Side-chain swaps in a minibinder against a Microscilla DUF4440 protein

The target is a DUF4440 domain-containing protein from Microscilla.

Target sequence: MNSFKSITGLIIATFLYTLPLHAQRSTQAIQEVTQAIEAFNQAFLTADVIFLDQHLTEEYIHSNSGSALIDKKGWLNYIKKRHTQLKSGQLKVHTYQMTELTVKVYGNSAIANGLITSSGVFRAKKFKSIIRVTQMWVKEKNVWKRAAFHDSKLSK

Starting binder: MSSYGFRKDGDGPWDPFMLNIVLDQAEELLAEADDEDDDEDDEDDEEDARIFAEWLAEALGEMDPDDQSPQRRRLLRTLARLRARLRRR

Backbone model:
């Protein structure tokens, strides 16, 4: 006997393909964005400027508690400084972890929110940082890129 | 303001992200000093306050003097508090 009846199999496959396909695409997109975030965080940890440049949109917007907007060029300049600091040993990162990650997909865009905890040593002085982050991601030519980022200090 | 308060393409070590980390830590130190133990601060806290004041002054010198950002105002306030604390010692 074949895998399904003529009419019933077609209807079930159509419903499974159309109705759960939207849910399956949303679930797959959530996984893709989560993996893109993880890869981006690893590249940030090592200040991999080439990878980070390739995974930011050209119209990238970055902000923090200072309320100034930082564009792609400004943000990559910070990454180049971070790379120099890591290479010279002026900066050492001991921990860098994202928790409480939530991803919501809106077509070819996504919003992610999470908690970043980091620690290390800068100029021989220990630091610790805990920030809440909201990120916007967009899929361009089948590549998820970060389009916006905002962080706020988590109150103790 | 493409520099977001800092000189565009500047060579200095400071940027708005590291500055925020230092400001957070300096303010935490100042908050602890403002508690009941401010007359009992240890030598490590005094050295930390000195380092933070030095770093914030360095970062301020790399910023656009015309910058009106909340971060620059926060830097100026925190630096003033650190210097006042250091004068008490």
């Amino acid at each position: 006997m074949n895998s399904f009846k003529s009419i019933t199999g077609l209807i079930i496959a159509t419903f499974l393909y159309t109705l759960p396909l939207h849910a399956q695409r949303s679930t797959q997109a959530i996984q893709e964005v989560t993996q893109a975030i993880e890869a981006f965080n690893q590249a940030f940890l090592t200040a991999d400027v080439i990878f980070l440049d390739q995974h930011l949109t050209e119209e990238y917007i970055h902000s923090n508690s200072g309320s100034a907007l930082i564009d792609k060029k400004g943000w990559l300049n910070y990454i180049k400084k971070r790379h120099t600091q890591l290479k010279s040993g002026q900066l050492k990162v001991h921990t860098y972890q994202m928790t409480e990650l939530t991803v919501k997909v809106y077509g070819n865009s996504a919003i992610a929110n999470g908690l970043i905890t980091s620690s290390g040593v800068f100029r021989a002085k220990k630091f610790k940082s805990i920030i809440r982050v909201t990120q916007m991601w967009v899929k361009e030519k089948n590549v998820w890129k970060r389009a916006a980022f905002h962080d706020s200090k988590l109150s103790k | 303001m493409s520099s977001y308060g800092f000189r565009k393409d500047g060579d200095g070590p400071w940027d708005p992200f590291m500055l925020n980390i230092v400001l957070d830590q300096a303010e935490e130190l100042l908050a602890e000093a403002d508690d009941e133990d401010d007359d009992e601060d240890d030598e490590d806290d005094e050295e930390d306050a000195r380092i933070f004041a030095e770093w914030l002054a360095e970062a301020l010198g790399e910023m656009d003097p015309d910058d009106q950002s909340p971060q620059r105002r926060r830097l100026l306030r925190t630096l003033a508090r650190l210097r006042a604390r250091l004068r008490r010692r």

All structures and outcomes here come from comparing predicted complexes, not from measurement.

The first step swaps binder Pro13 to Phe and Trp55 to Asp, and is predicted to underperform the parent sequence, the best design so far. In a loop, Phe13 replaces a backbone hydrogen bond to target Gln85 with packing against target Gln85, Gln90, Phe122 and Arg123. In helix 2, Asp55 trades contact with target Phe122, Arg123 and Lys125 for a salt bridge to that arginine. Either swap could be responsible.

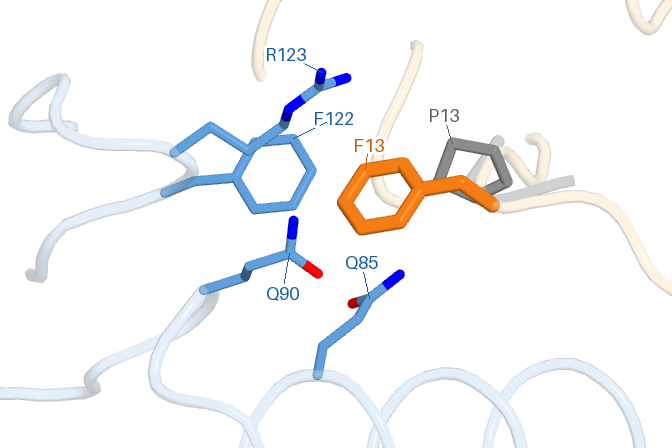
Pro13 to Phe, with the old side chain gray, the new one orange, and target Gln85, Gln90, Phe122 and Arg123 blue. Throughout, dashed lines are the polar contacts of just the one model drawn; the text goes by what most predictions agree on, which may be fewer bonds.

The variant with Met1 to Ile and Trp55 to Leu is a far weaker predicted binder than the parent sequence. Ile1 loses only a glancing touch on target Leu69, while Leu55 keeps target Arg123 but leaves Phe122 and Lys125. That makes position 55 the likelier cause.

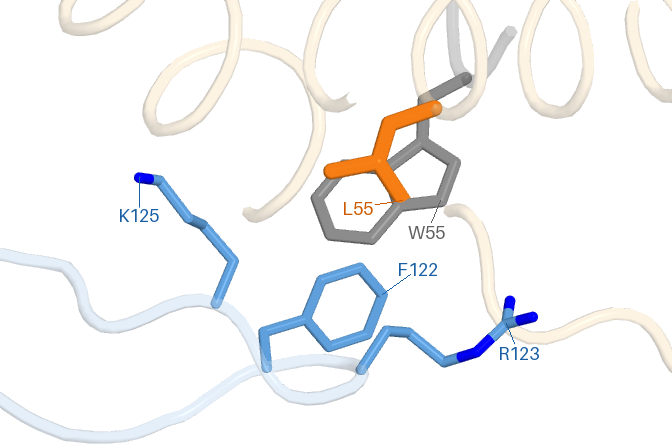
Trp55 to Leu beside target Phe122, Arg123 and Lys125.

Predicted binding is essentially unchanged by Tyr4 to Phe, so the parent sequence stays. This loop tyrosine lies against target Ala68, Leu69 and Ile70 and hydrogen-bonds to the backbone there. Phenylalanine, lacking the hydroxyl, simply rests on target Leu69, Ile70 and Asp71 in a shifted pose, suggesting that the bonds are dispensable.

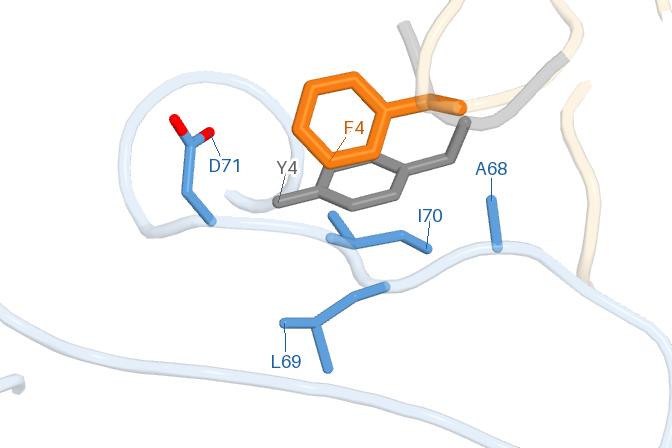
Tyr4 to Phe beside target Ala68, Leu69, Ile70 and Asp71.

In modelled binding, Trp14 to Tyr is a setback from the parent sequence. The loop tryptophan contacts target Phe122 and bonds through its backbone to target Lys81, whereas tyrosine only grazes target Tyr78. The binder also shifts, pulling its Phe17 off target His62, Ile70 and Tyr78, which may add to the cost.

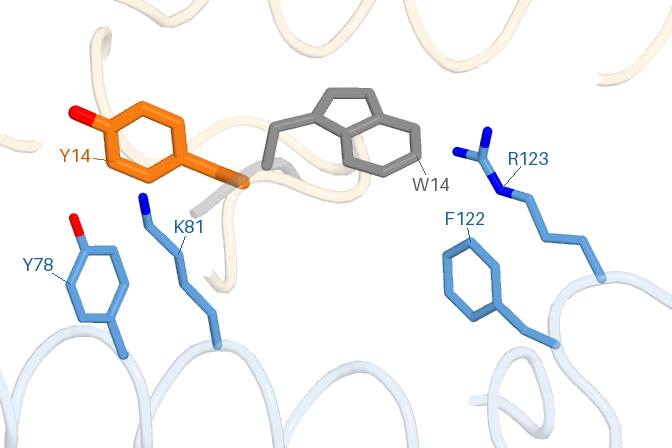
Trp14 to Tyr with target Tyr78, Lys81, Phe122 and Arg123.

The binder carrying Ile51 to Ala is expected to underperform the parent sequence. Both side chains merely brush target Lys125 from helix 2, so direct contacts do not explain this. The effect may be indirect, since the pose moves and binder Gly12 loses its backbone hydrogen bond to target Lys81.

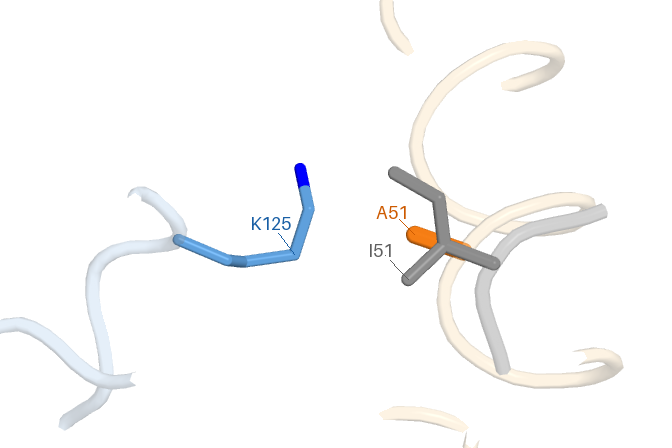
Ile51 to Ala beside target Lys125.

Set against the parent sequence, Tyr4 to Val with Lys8 to Tyr gives a roughly equivalent predicted binder and is not kept. Val4 lets go of target Ala68 through Ile70, and loop position 8, previously free, just reaches target Lys81. Again, binder Tyr4 appears to contribute little.

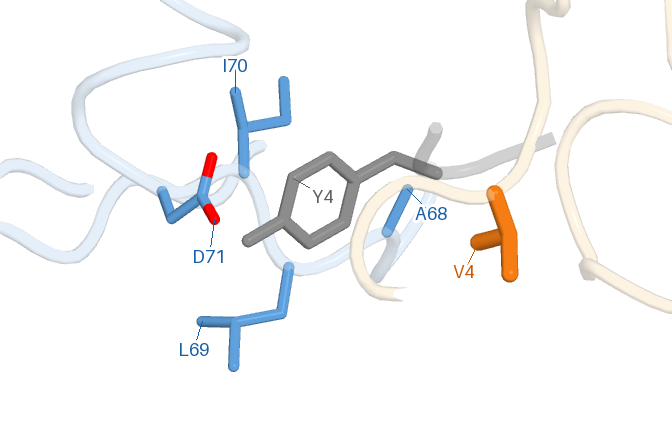
Tyr4 to Val with target Ala68, Leu69, Ile70 and Asp71.

Computed binding is impaired by Asp9 to Gly with Trp55 to Asp. Loop position 9 has no lasting target contact in either form, while Asp55 abandons target Phe122, Arg123 and Lys125. A short, charged side chain probably covers this patch poorly, though the swap is not tested alone.

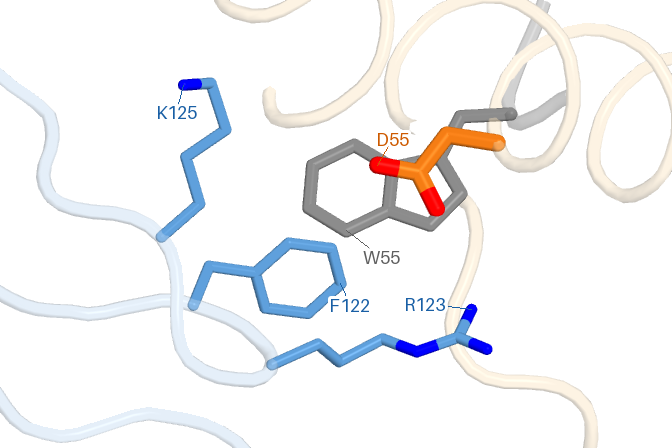
Trp55 to Asp with target Phe122, Arg123 and Lys125.

Pro16 to Ala with Phe52 to Asp is a predicted loss relative to the parent sequence. Position 16, in helix 1, skims target Ile70 either way. In helix 2, Asp52 replaces ring packing against target Lys125 with a salt bridge, but binder Asp48 loses its own bridge to that lysine. The new charge may merely displace an existing partner.

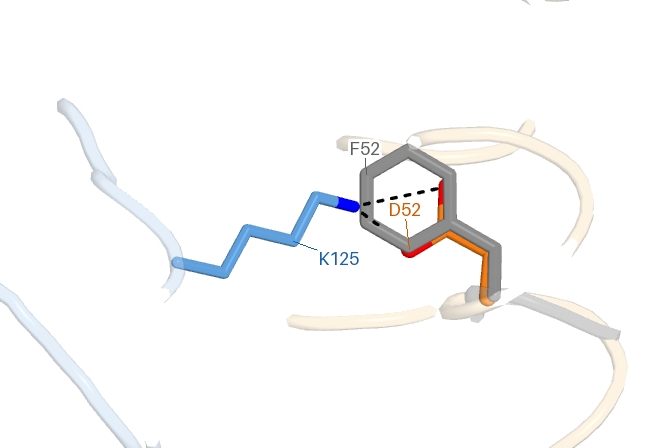
Phe52 to Asp beside target Lys125.

The binder carrying Tyr4 to Asn and Asp9 to Glu roughly matches the parent sequence in predicted binding and is set aside. Asn4 exchanges the tyrosine's packing and hydrogen bonds for faint contact with target Ile70, Gly74 and Asn77, and position 9 remains unengaged. Position 4 thus seems tolerant of quite different side chains.

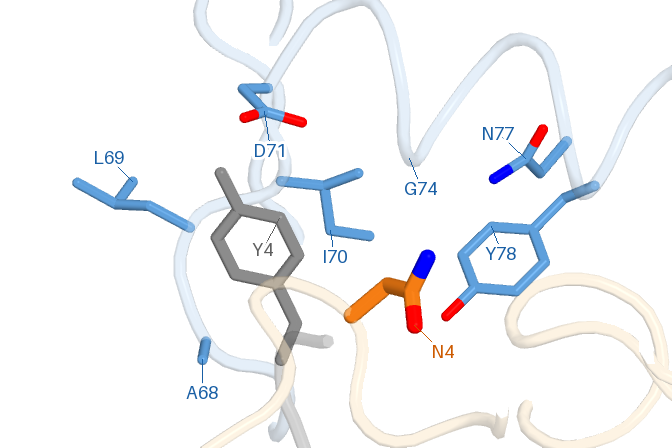
Tyr4 to Asn with target Leu69, Ile70, Gly74 and Asn77.

The variant with Pro16 to Asp and Asn20 to Asp is a weaker modelled binder than the parent sequence. Position 16 still only skims target Ile70, while position 20 loses its hydrogen bond to target Ser65 and just grazes target Asn64. Aspartate lacks asparagine's donor group, which may matter, as may the added charge on helix 1.

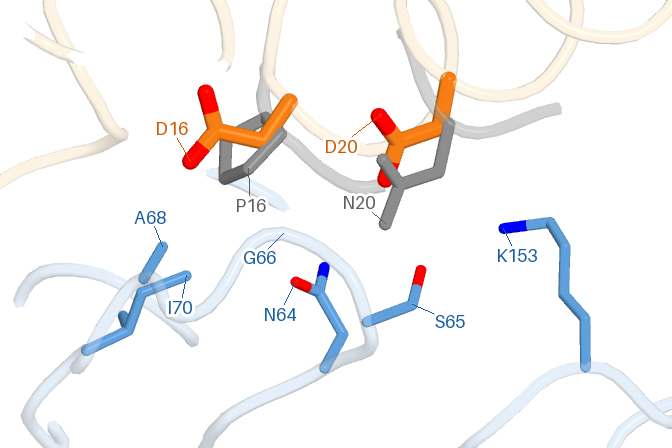
Pro16 to Asp and Asn20 to Asp with target Asn64, Ser65 and Ile70.

Predicted binding is improved by Trp14 to Ala with Ile51 to Leu, and this becomes the parent sequence. Ala14 gives up target Phe122 and the bond to target Lys81, only brushing that lysine and target Tyr78. Leu51 loses a faint touch on target Lys125. The binder resettles, with its Pro16 against target Asn64 and Tyr78, and its Phe17 moving from target His62 and Ile70 to Ser129. The gain plausibly comes from this new seating of helix 1, but neither swap can be credited alone.

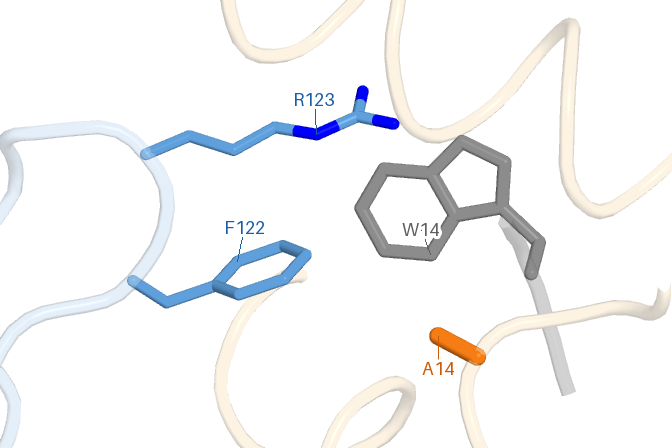
Trp14 to Ala with target Phe122 and Arg123.

In computed binding, Pro16 to Leu is a large setback from the new parent sequence. Proline now nestles among target Asn64, Ser67, Ile70 and Tyr78, and leucine retains only Ile70 and Tyr78. The pose shifts, and binder Asn20 loses its hydrogen bond to the backbone of target Ser65. The compact proline ring seems to fit where a longer side chain does not.

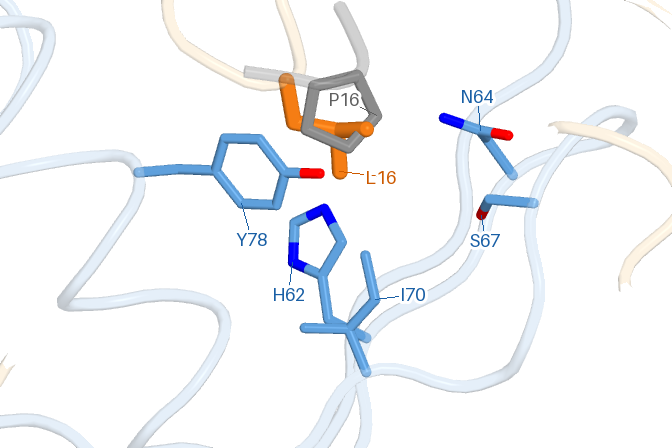
Pro16 to Leu among target Asn64, Ser67, Ile70 and Tyr78.

The binder carrying Glu58 to Gln is predicted to perform about as well as the parent sequence and is not carried forward. Neutralizing this helix 2 residue removes a salt bridge to target Arg123, which apparently adds little.

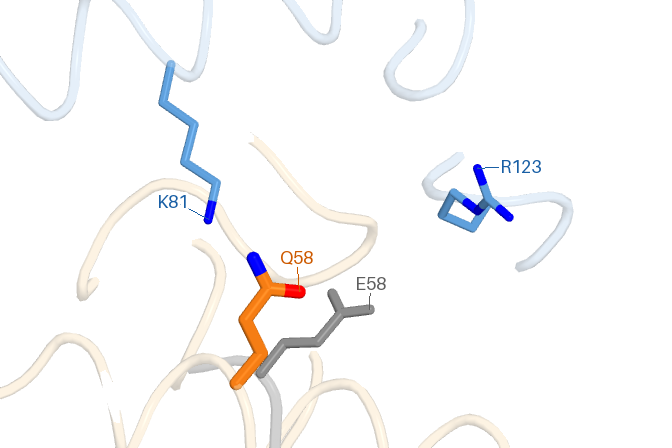
Glu58 to Gln with target Lys81 and Arg123.

Set against the parent sequence, the Phe52 to Trp variant is a much weaker predicted binder. Either ring lies against target Lys125, but the pose changes and binder Phe17 comes away from target Ser129. Extra bulk on helix 2 may be unseating helix 1.

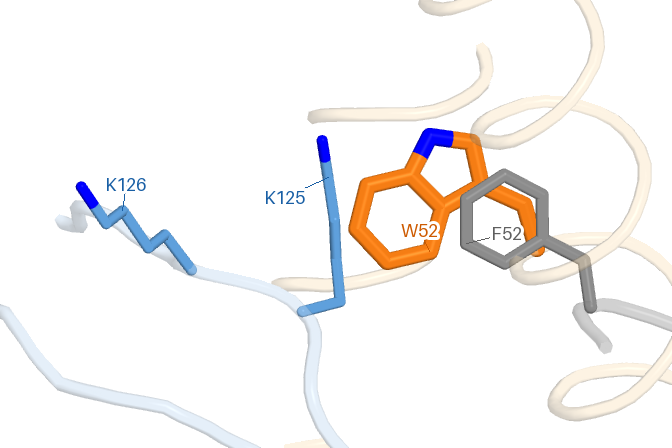
Phe52 to Trp beside target Lys125 and Lys126.

Modelled binding is improved by Phe17 to Trp, which joins the parent sequence. Like phenylalanine, tryptophan sits against target Ser129 and Ile131, and it adds a hydrogen bond to the serine. Its indole offers both a broad nonpolar face and an NH donor, a likely match for this mixed surface.

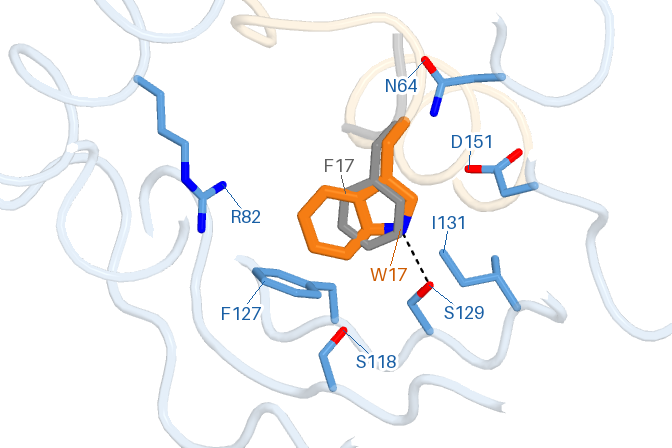
Phe17 to Trp among target Phe127, Ser129, Ile131 and Asp151.

Asp11 to Pro with Glu58 to Tyr is a large predicted loss relative to the parent sequence. Beforehand, the binder's loop residue Asp11 leans on target Arg123 and forms a salt bridge with it, while binder Glu58 grazes target Lys81. The variant cannot be placed reliably on the target, so contacts cannot explain the result.

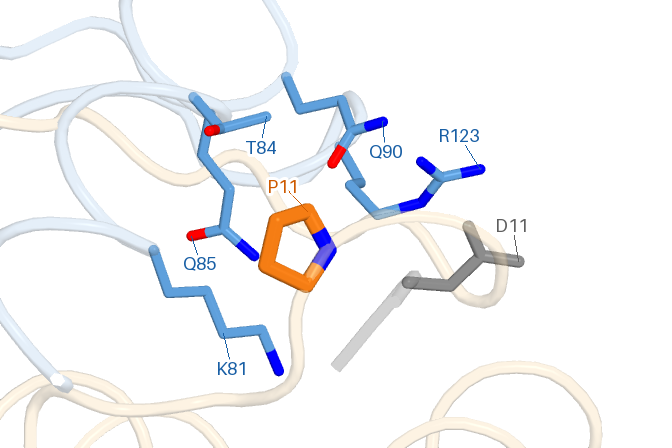
Asp11 to Pro, laid onto the parent sequence's pose, with target Lys81, Gln85, Gln90 and Arg123.

The binder carrying Trp55 to Met is predicted to outperform the parent sequence and is kept. Methionine holds target Phe122 and Arg123 but releases target Lys125, which binder Leu51 and Phe52 now contact. Binder Glu54 gains a salt bridge to target Arg123 as binder Asp11 loses its own. Unlike aspartate or leucine, both tried in the starting design, flexible methionine stays on target Phe122, and it may let helix 2 settle better than tryptophan does.

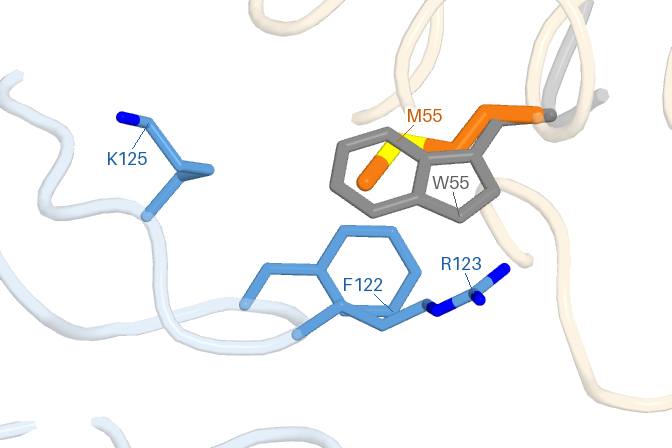
Trp55 to Met beside target Phe122, Arg123 and Lys125.

The best design overall combines Trp14 to Ala, Phe17 to Trp, Ile51 to Leu and Trp55 to Met. It is predicted to bind far better than the start, with a confidently modelled interface.

Best binder: MSSYGFRKDGDGPADPWMLNIVLDQAEELLAEADDEDDDEDDEDDEEDARLFAEMLAEALGEMDPDDQSPQRRRLLRTLARLRARLRRR

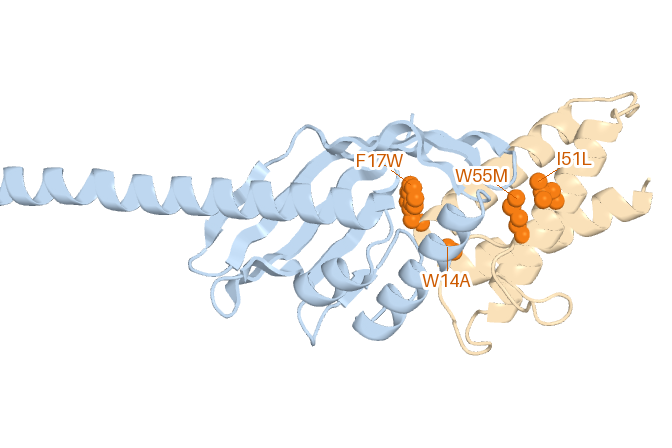
The whole final complex, with the target pale blue, the binder pale orange and the swapped side chains as orange spheres.

Against this target, the predictions favor a closely seated helix 1. That means a compact proline at binder position 16 against target Asn64, Ser67, Ile70 and Tyr78, and a large aromatic donor at 17 against target Phe44, Ser129 and Ile131. A neutral amide at 20 probably helps by bonding to the backbone of target Ser65. Binder Met18, Ile21 and Val22 cover target Phe122 and Phe127, though they are never varied.

On helix 2, the predictions favor a flexible nonpolar side chain at binder position 55 over target Phe122 and Arg123, and phenylalanine at 52 along target Lys125. Binder Leu51 and the loop's Ala14 are supported only as a pair, while the contacts of binder Tyr4 and Glu58 appear expendable. The clearest swaps to avoid are tyrosine at 14, leucine at 16, alanine at 51 and tryptophan at 52. Aspartate at 16, 20, 52 or 55, leucine at 55 and proline at 11 also fare poorly, though always alongside another swap.